Minibinder variants against the ADP-ribose pyrophosphatase YjhB

The target was the bacterial ADP-ribose pyrophosphatase YjhB, of the NUDIX family.

Target sequence: MGCGPSPHLVAYFLLRDPADGAVLLVDHRLAGMWLPSGGHVEPGEHPADTVRRELREELGVTAVFAPPFGERPAFLTVTGTVGPPEQRHTDVSLWYVLSGRRDQRFTPDPVEFAGIRWWTPGEVDDAPAGTVEPHLGRMLTKLAATTP

Starting binder sequence: QTLKEGKKLLKKLFKKYMPELKNVKLKAERLYSKQFKAEIWQISGFSPKGEPVYEFLIPVEEDN

All structures and outcomes here were predicted with a structural model and, though plausible, were not verified by experiment.

1. The F56A mutant ranked far higher than the starting design. Position 56, in the binder's third strand, lay against target Val78 as either phenylalanine or alanine. With the ring gone, binder Pro59 reached target Gly80, and binder Glu51 formed a salt bridge with target Lys142. The smaller side chain probably let the strand settle more closely along the target. This mutant became the working design.

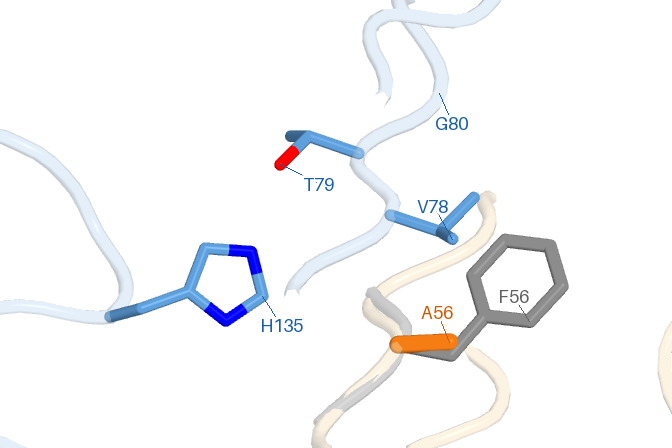
F56A beside target Val78, Thr79, Gly80 and His135, with the old side chain in gray, the new one in orange and the target's residues in blue. These views use one predicted model apiece and draw its polar contacts as dashes; the text follows the consensus of the predictions, so the two can differ.

2. Together, A56Y and P59L were strongly disfavored by the calculation. In the working design, these third-strand positions had rested on the target, Ala56 on Val78 and Pro59 on Gly80 and Val82. The mutant could not be placed reliably, so its contacts were unknown. Returning a large ring to position 56 was a plausible cause, although replacing the proline may also have mattered.

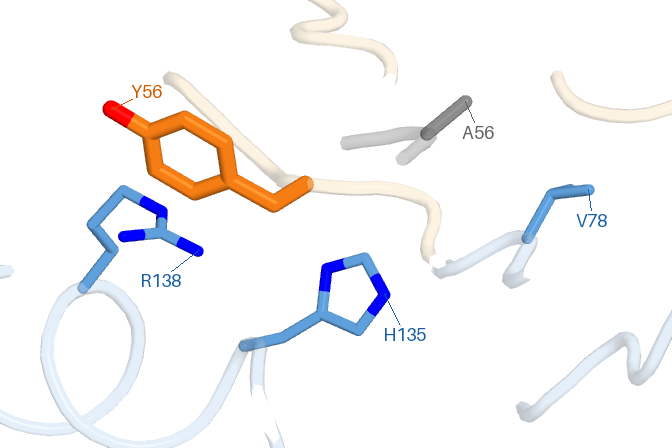
A56Y, overlaid on the earlier design's pose, with target Val78, His135 and Arg138.

3. The mutant carrying V53W and L57T, both in the third strand, came out far behind the working design. Binder Val53 had made a backbone hydrogen bond with target Leu76, whereas tryptophan only grazed target Phe69, Ala74 and Phe75. Binder Thr57 kept leucine's backbone bond to target Val78 and added a hydrogen bond to His135, but lost the backbone bond to Gly80 and the contact with Pro134. The binder's Glu51 salt bridge also disappeared. Frayed strand pairing could explain the result, with either substitution responsible.

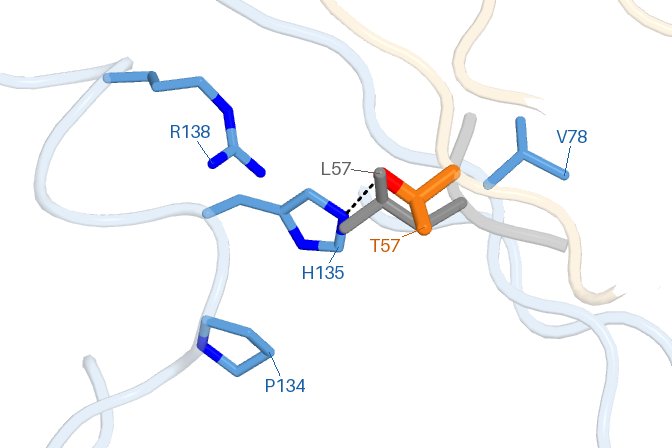
L57T with target Val78, Pro134, His135 and Arg138.

4. E61G left the ranking essentially unchanged. Glu61, in the binder's C-terminal tail, had only brushed target Arg88, and glycine made no lasting contact. Binder Met18 also slipped off target Phe75. The glutamate seemed to contribute little in this setting, and the working design stayed as it was.

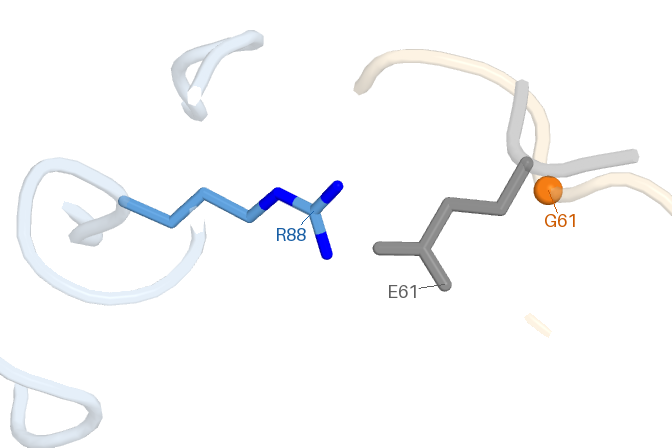
E61G with target Arg88.

5. Combining E20Q and E55D gave a mutant that ranked lower. In a binder loop, Glu20 had formed a salt bridge with target Arg72, which neutral glutamine scarcely reached. In the third strand, Asp55 kept the glutamate's interactions, including the hydrogen bond to target His135 and the salt bridge to Arg138. Elsewhere, binder Met18 and Phe36 lost contact with target Phe75 and Pro134, respectively. The missing charge pair or the shorter reach of aspartate could have been the cost.

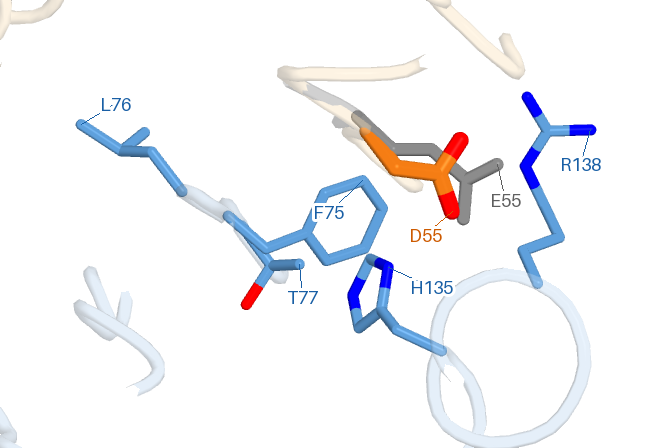
E55D with target Phe75, Leu76, Thr77, His135 and Arg138.

6. With F14Q and P52L, the binder came out ahead in the prediction. Position 14, in its helix, made only marginal contact with target Leu76 before and after. In the loop leading into the third strand, Leu52 retained proline's backbone hydrogen bond to target Lys142 and added contacts with Phe75 and Arg138. Binder Gln42 also met target Arg138, and binder Glu61 formed a salt bridge with target Arg88. Extra nonpolar contact from leucine was a reasonable explanation, but neither substitution was tested alone. Both were carried into the working design.

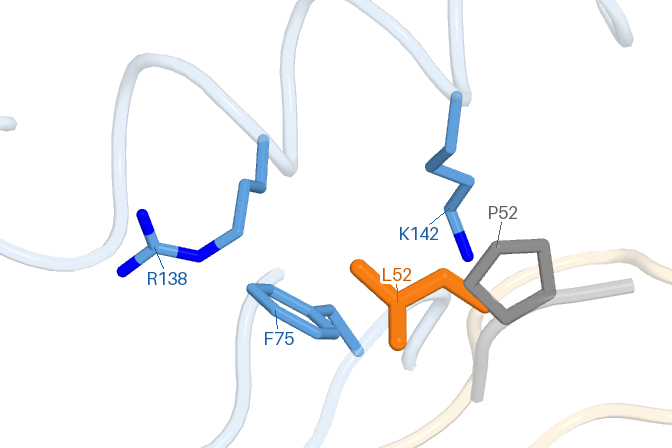
P52L with target Phe75, Arg138 and Lys142.

7. A38Y with L52M ranked level with the new working design. Tyrosine in the binder's second strand leaned on target Val82, which alanine had hardly reached, while Met52 reproduced leucine's contacts. Binder Tyr17 and Pro59 gained contacts, and Leu10 and Gln42 lost them. Methionine appeared to be an adequate nonpolar alternative at position 52, but neither substitution was kept.

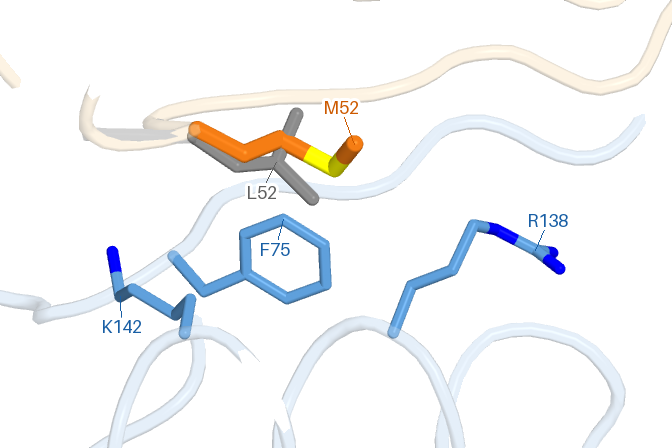
L52M with target Phe75, Arg138 and Lys142.

8. The pair L10Y and A56F was computed to be highly unfavorable. Leu10 in the binder's helix had rested against target Val78, whereas tyrosine merely skimmed Leu76. Binder Phe56 still touched target Val78, but Met18 and Gln42 parted from target Phe75 and Arg138, respectively. The result agreed with the first mutant in suggesting that phenylalanine was too large at position 56, though Tyr10 may have added to the penalty.

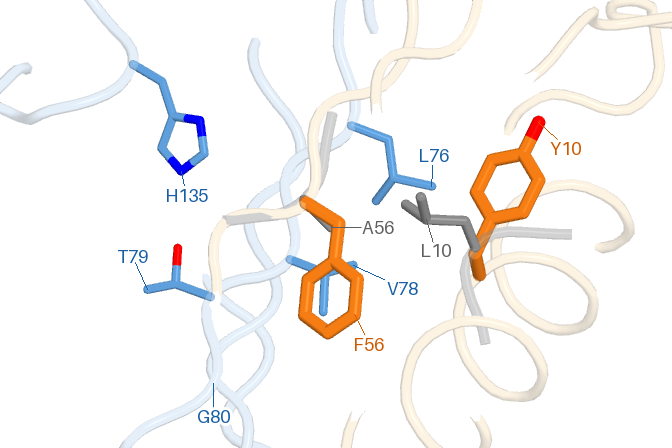
A56F and L10Y with target Leu76, Val78, Thr79, Gly80 and His135.

9. Q42R made no appreciable difference to the ranking. This second-strand position stayed against target Arg138, now bringing two positive charges close together. Binder Ser44 gained a hydrogen bond to that same arginine, while binder Gln35 lost its bond to the backbone of target Val132. Any repulsion was apparently small or offset, and Gln42 was retained.

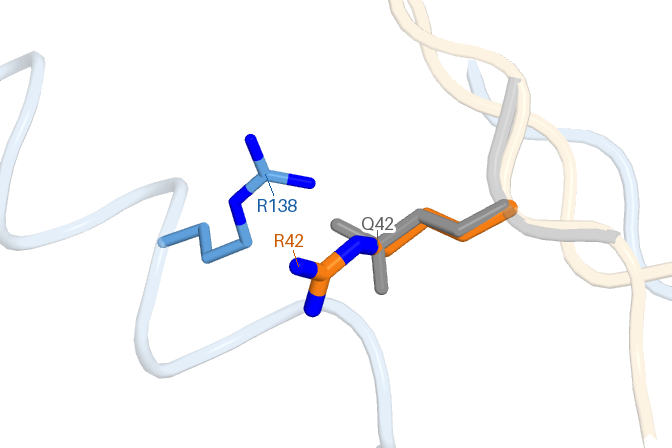
Q42R with target Arg138.

10. The calculation strongly disfavored E51T combined with E55L. Binder Thr51 still touched target Lys142 but could not form the salt bridge. Leu55 preserved the third strand's backbone pairing and its contacts with target Phe75, His135 and Arg138, yet gave up the hydrogen bond to His135 and the salt bridge to Arg138. Binder Gln35 also lost its bond to target Val132. A nonpolar side chain at position 55 probably left the histidine and arginine without a good partner, although this mutant alone could not separate the two substitutions.

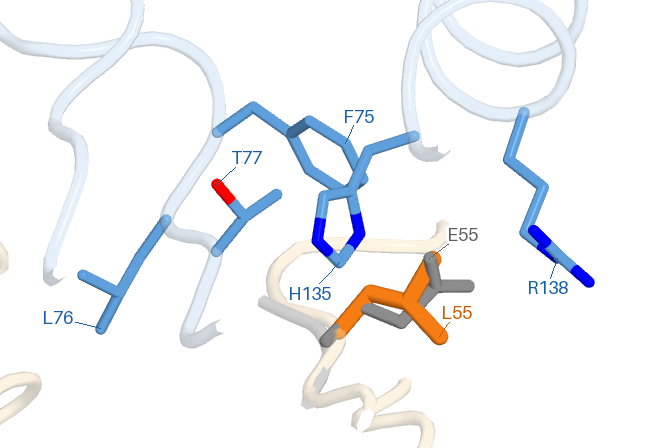
E55L with target Phe75, Leu76, Thr77, His135 and Arg138.

11. The E51P mutant ranked about the same as the working design. Proline in this binder loop traded the salt bridge with target Lys142 for a contact with Thr146, further along the same target helix. Either the new contact compensated or the salt bridge had been worth little. The substitution was not adopted.

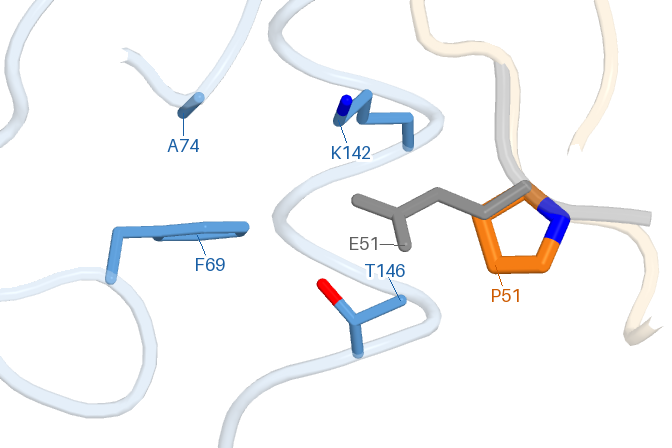
E51P with target Phe69, Ala74, Lys142 and Thr146.

12. On its own, A56I ranked far worse. Isoleucine contacted target Val78 just as alanine had, and the only contact lost was between binder Met18 and target Phe75, so the contacts did little to explain so large a drop. Isoleucine ordinarily suits a strand, which pointed to bulk as the likely problem, as with phenylalanine and tyrosine at this position.

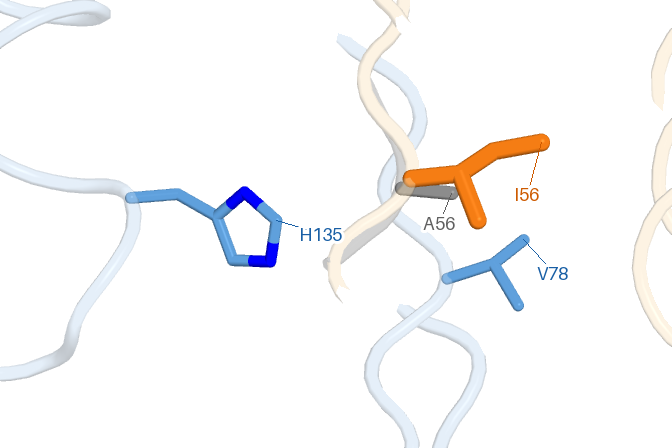
A56I with target Val78 and His135.

13. F36L and V53L together were computed to be neutral. Phe36, in a binder loop, had covered target Thr79, Val82 and Pro134, while leucine made only a glancing contact with Val82. Binder Leu53 maintained the backbone bond to target Leu76 that had been lost in the Trp53 mutant, and binder Tyr17 gained a contact with Leu76. The ring at position 36 seemed dispensable despite its broad footprint. Neither substitution was carried forward.

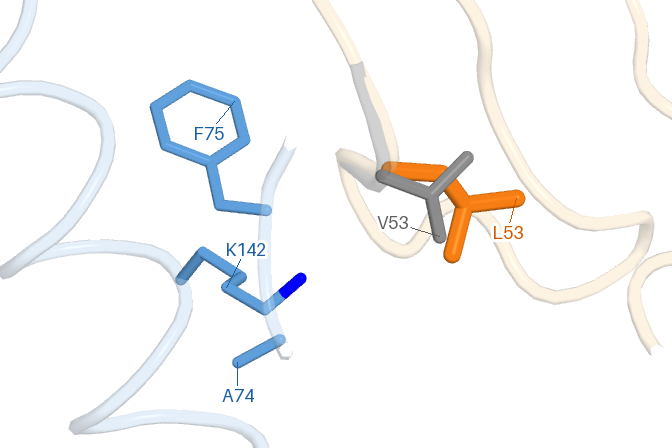
V53L with target Ala74, Phe75 and Lys142.

14. E51T alone came out even with the working design. Threonine lost the salt bridge and lay only loosely near target Lys142 and Thr146, and binder Gln42 drew away from target Arg138. Glu51 was retained, but its charge appeared unnecessary. By inference, E55L was the main source of the large penalty in the tenth mutant.

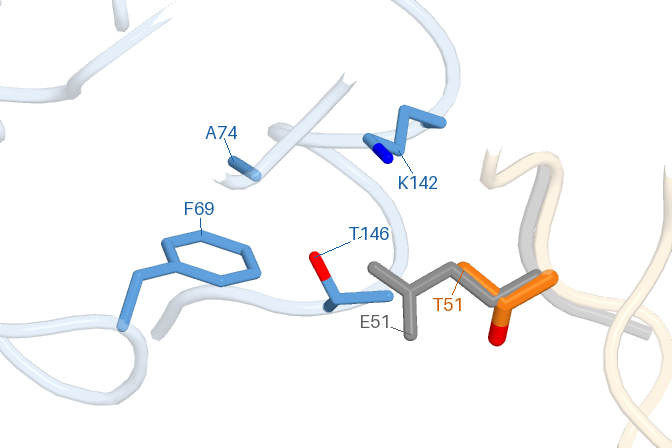
E51T with target Phe69, Ala74, Lys142 and Thr146.

15. Y17M paired with Q35S fell far behind in the prediction. Tyr17, in the binder's helix, had sat on the nonpolar patch formed by target Leu9 and Leu94, whereas methionine turned to His46, Pro47 and Pro73. In a binder loop, Gln35 had touched target Gly130 and Pro134 and hydrogen-bonded to the backbone of Val132; the shorter serine bonded only to the backbone of Gly130. Target Val78 also lost binder Leu10 and gained Tyr54. Uncovering the leucine patch, shortening the loop side chain, or both may have caused the drop.

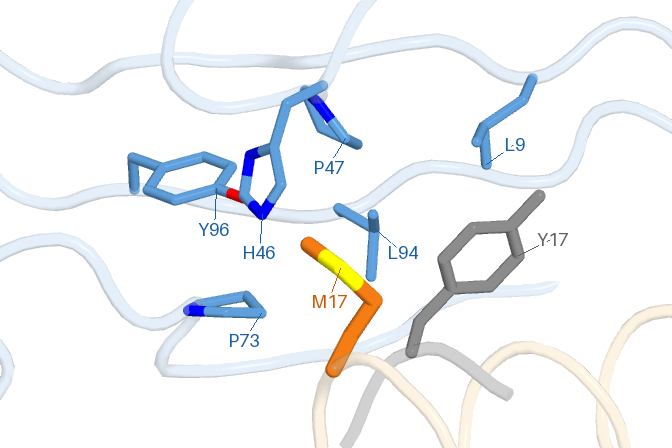
Y17M with target Leu9, His46, Pro47, Pro73, Leu94 and Tyr96.

16. K34R was neither favored nor disfavored. Lysine and arginine at this binder loop position both made only slight contact with target Ala129, while binder Tyr17 picked up a contact with target Leu76. Exchanging one positive side chain for another at the edge of the interface evidently mattered little, and Lys34 stayed.

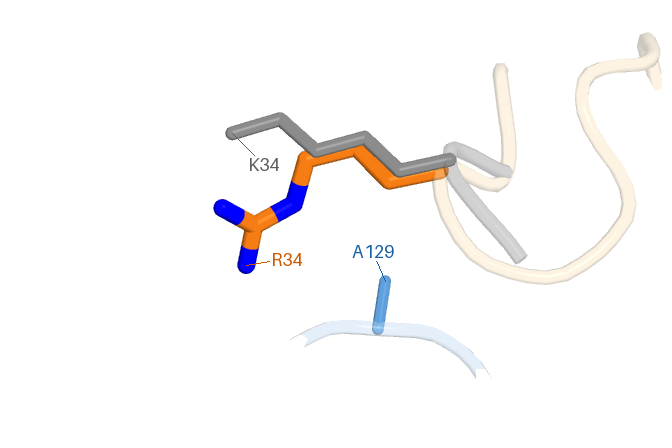
K34R with target Ala129.

17. The F36M and Y54W mutant ranked on a par with the working design. Binder Met36 only brushed target Thr79 and Gly80, giving up the broader contacts of phenylalanine. In the third strand, Trp54 lay against target Leu76 as tyrosine had, and binder Gln42 lost touch with target Arg138. Position 36 again seemed tolerant, and position 54 appeared to have room for a larger ring. Neither substitution was kept.

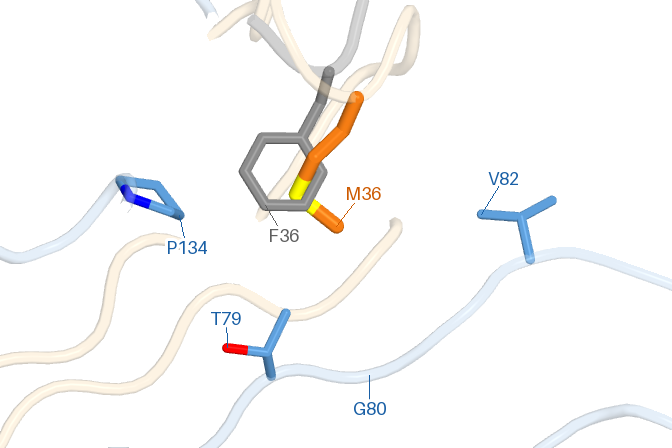
F36M with target Thr79, Gly80, Val82 and Pro134.

The best design overall was the sixth mutant, which carried F14Q, P52L and F56A and ranked far higher than the starting design.

Final binder sequence: QTLKEGKKLLKKLQKKYMPELKNVKLKAERLYSKQFKAEIWQISGFSPKGELVYEALIPVEEDN

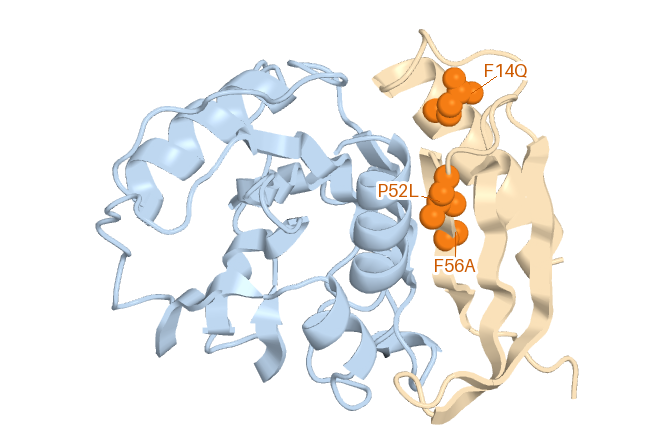
The whole final complex, with the target in pale blue, the binder in pale orange and the side chains that differ from the start as orange spheres.

The predictions favored a binder whose third strand paired with the target's strand, through backbone hydrogen bonds from binder positions 53, 55 and 57 to target Leu76, Val78 and Gly80. The clearest preference was for a small side chain, alanine, at binder position 56 against target Val78. Glutamate was preferred at position 55, where it met target His135 and Arg138. Valine or leucine at position 53 and leucine at 57 went with intact pairing, and leucine or methionine at 52 covered target Phe75 and Arg138.

Around that strand, the higher-ranking designs kept binder Tyr17 on target Leu9 and Leu94, Gln35 bonded to target Val132, and Glu20 paired with target Arg72, although the evidence for each came from double mutants. Binder positions 34, 36, 38, 42, 51, 54 and 61 accepted the substitutions tried, so a visible contact, even a salt bridge, did not always matter. The calculation argued most firmly against bulk at position 56, whether aromatic or branched, and also against combinations that removed the charge at 55, broke the strand pairing, or replaced Tyr17 and Gln35 together.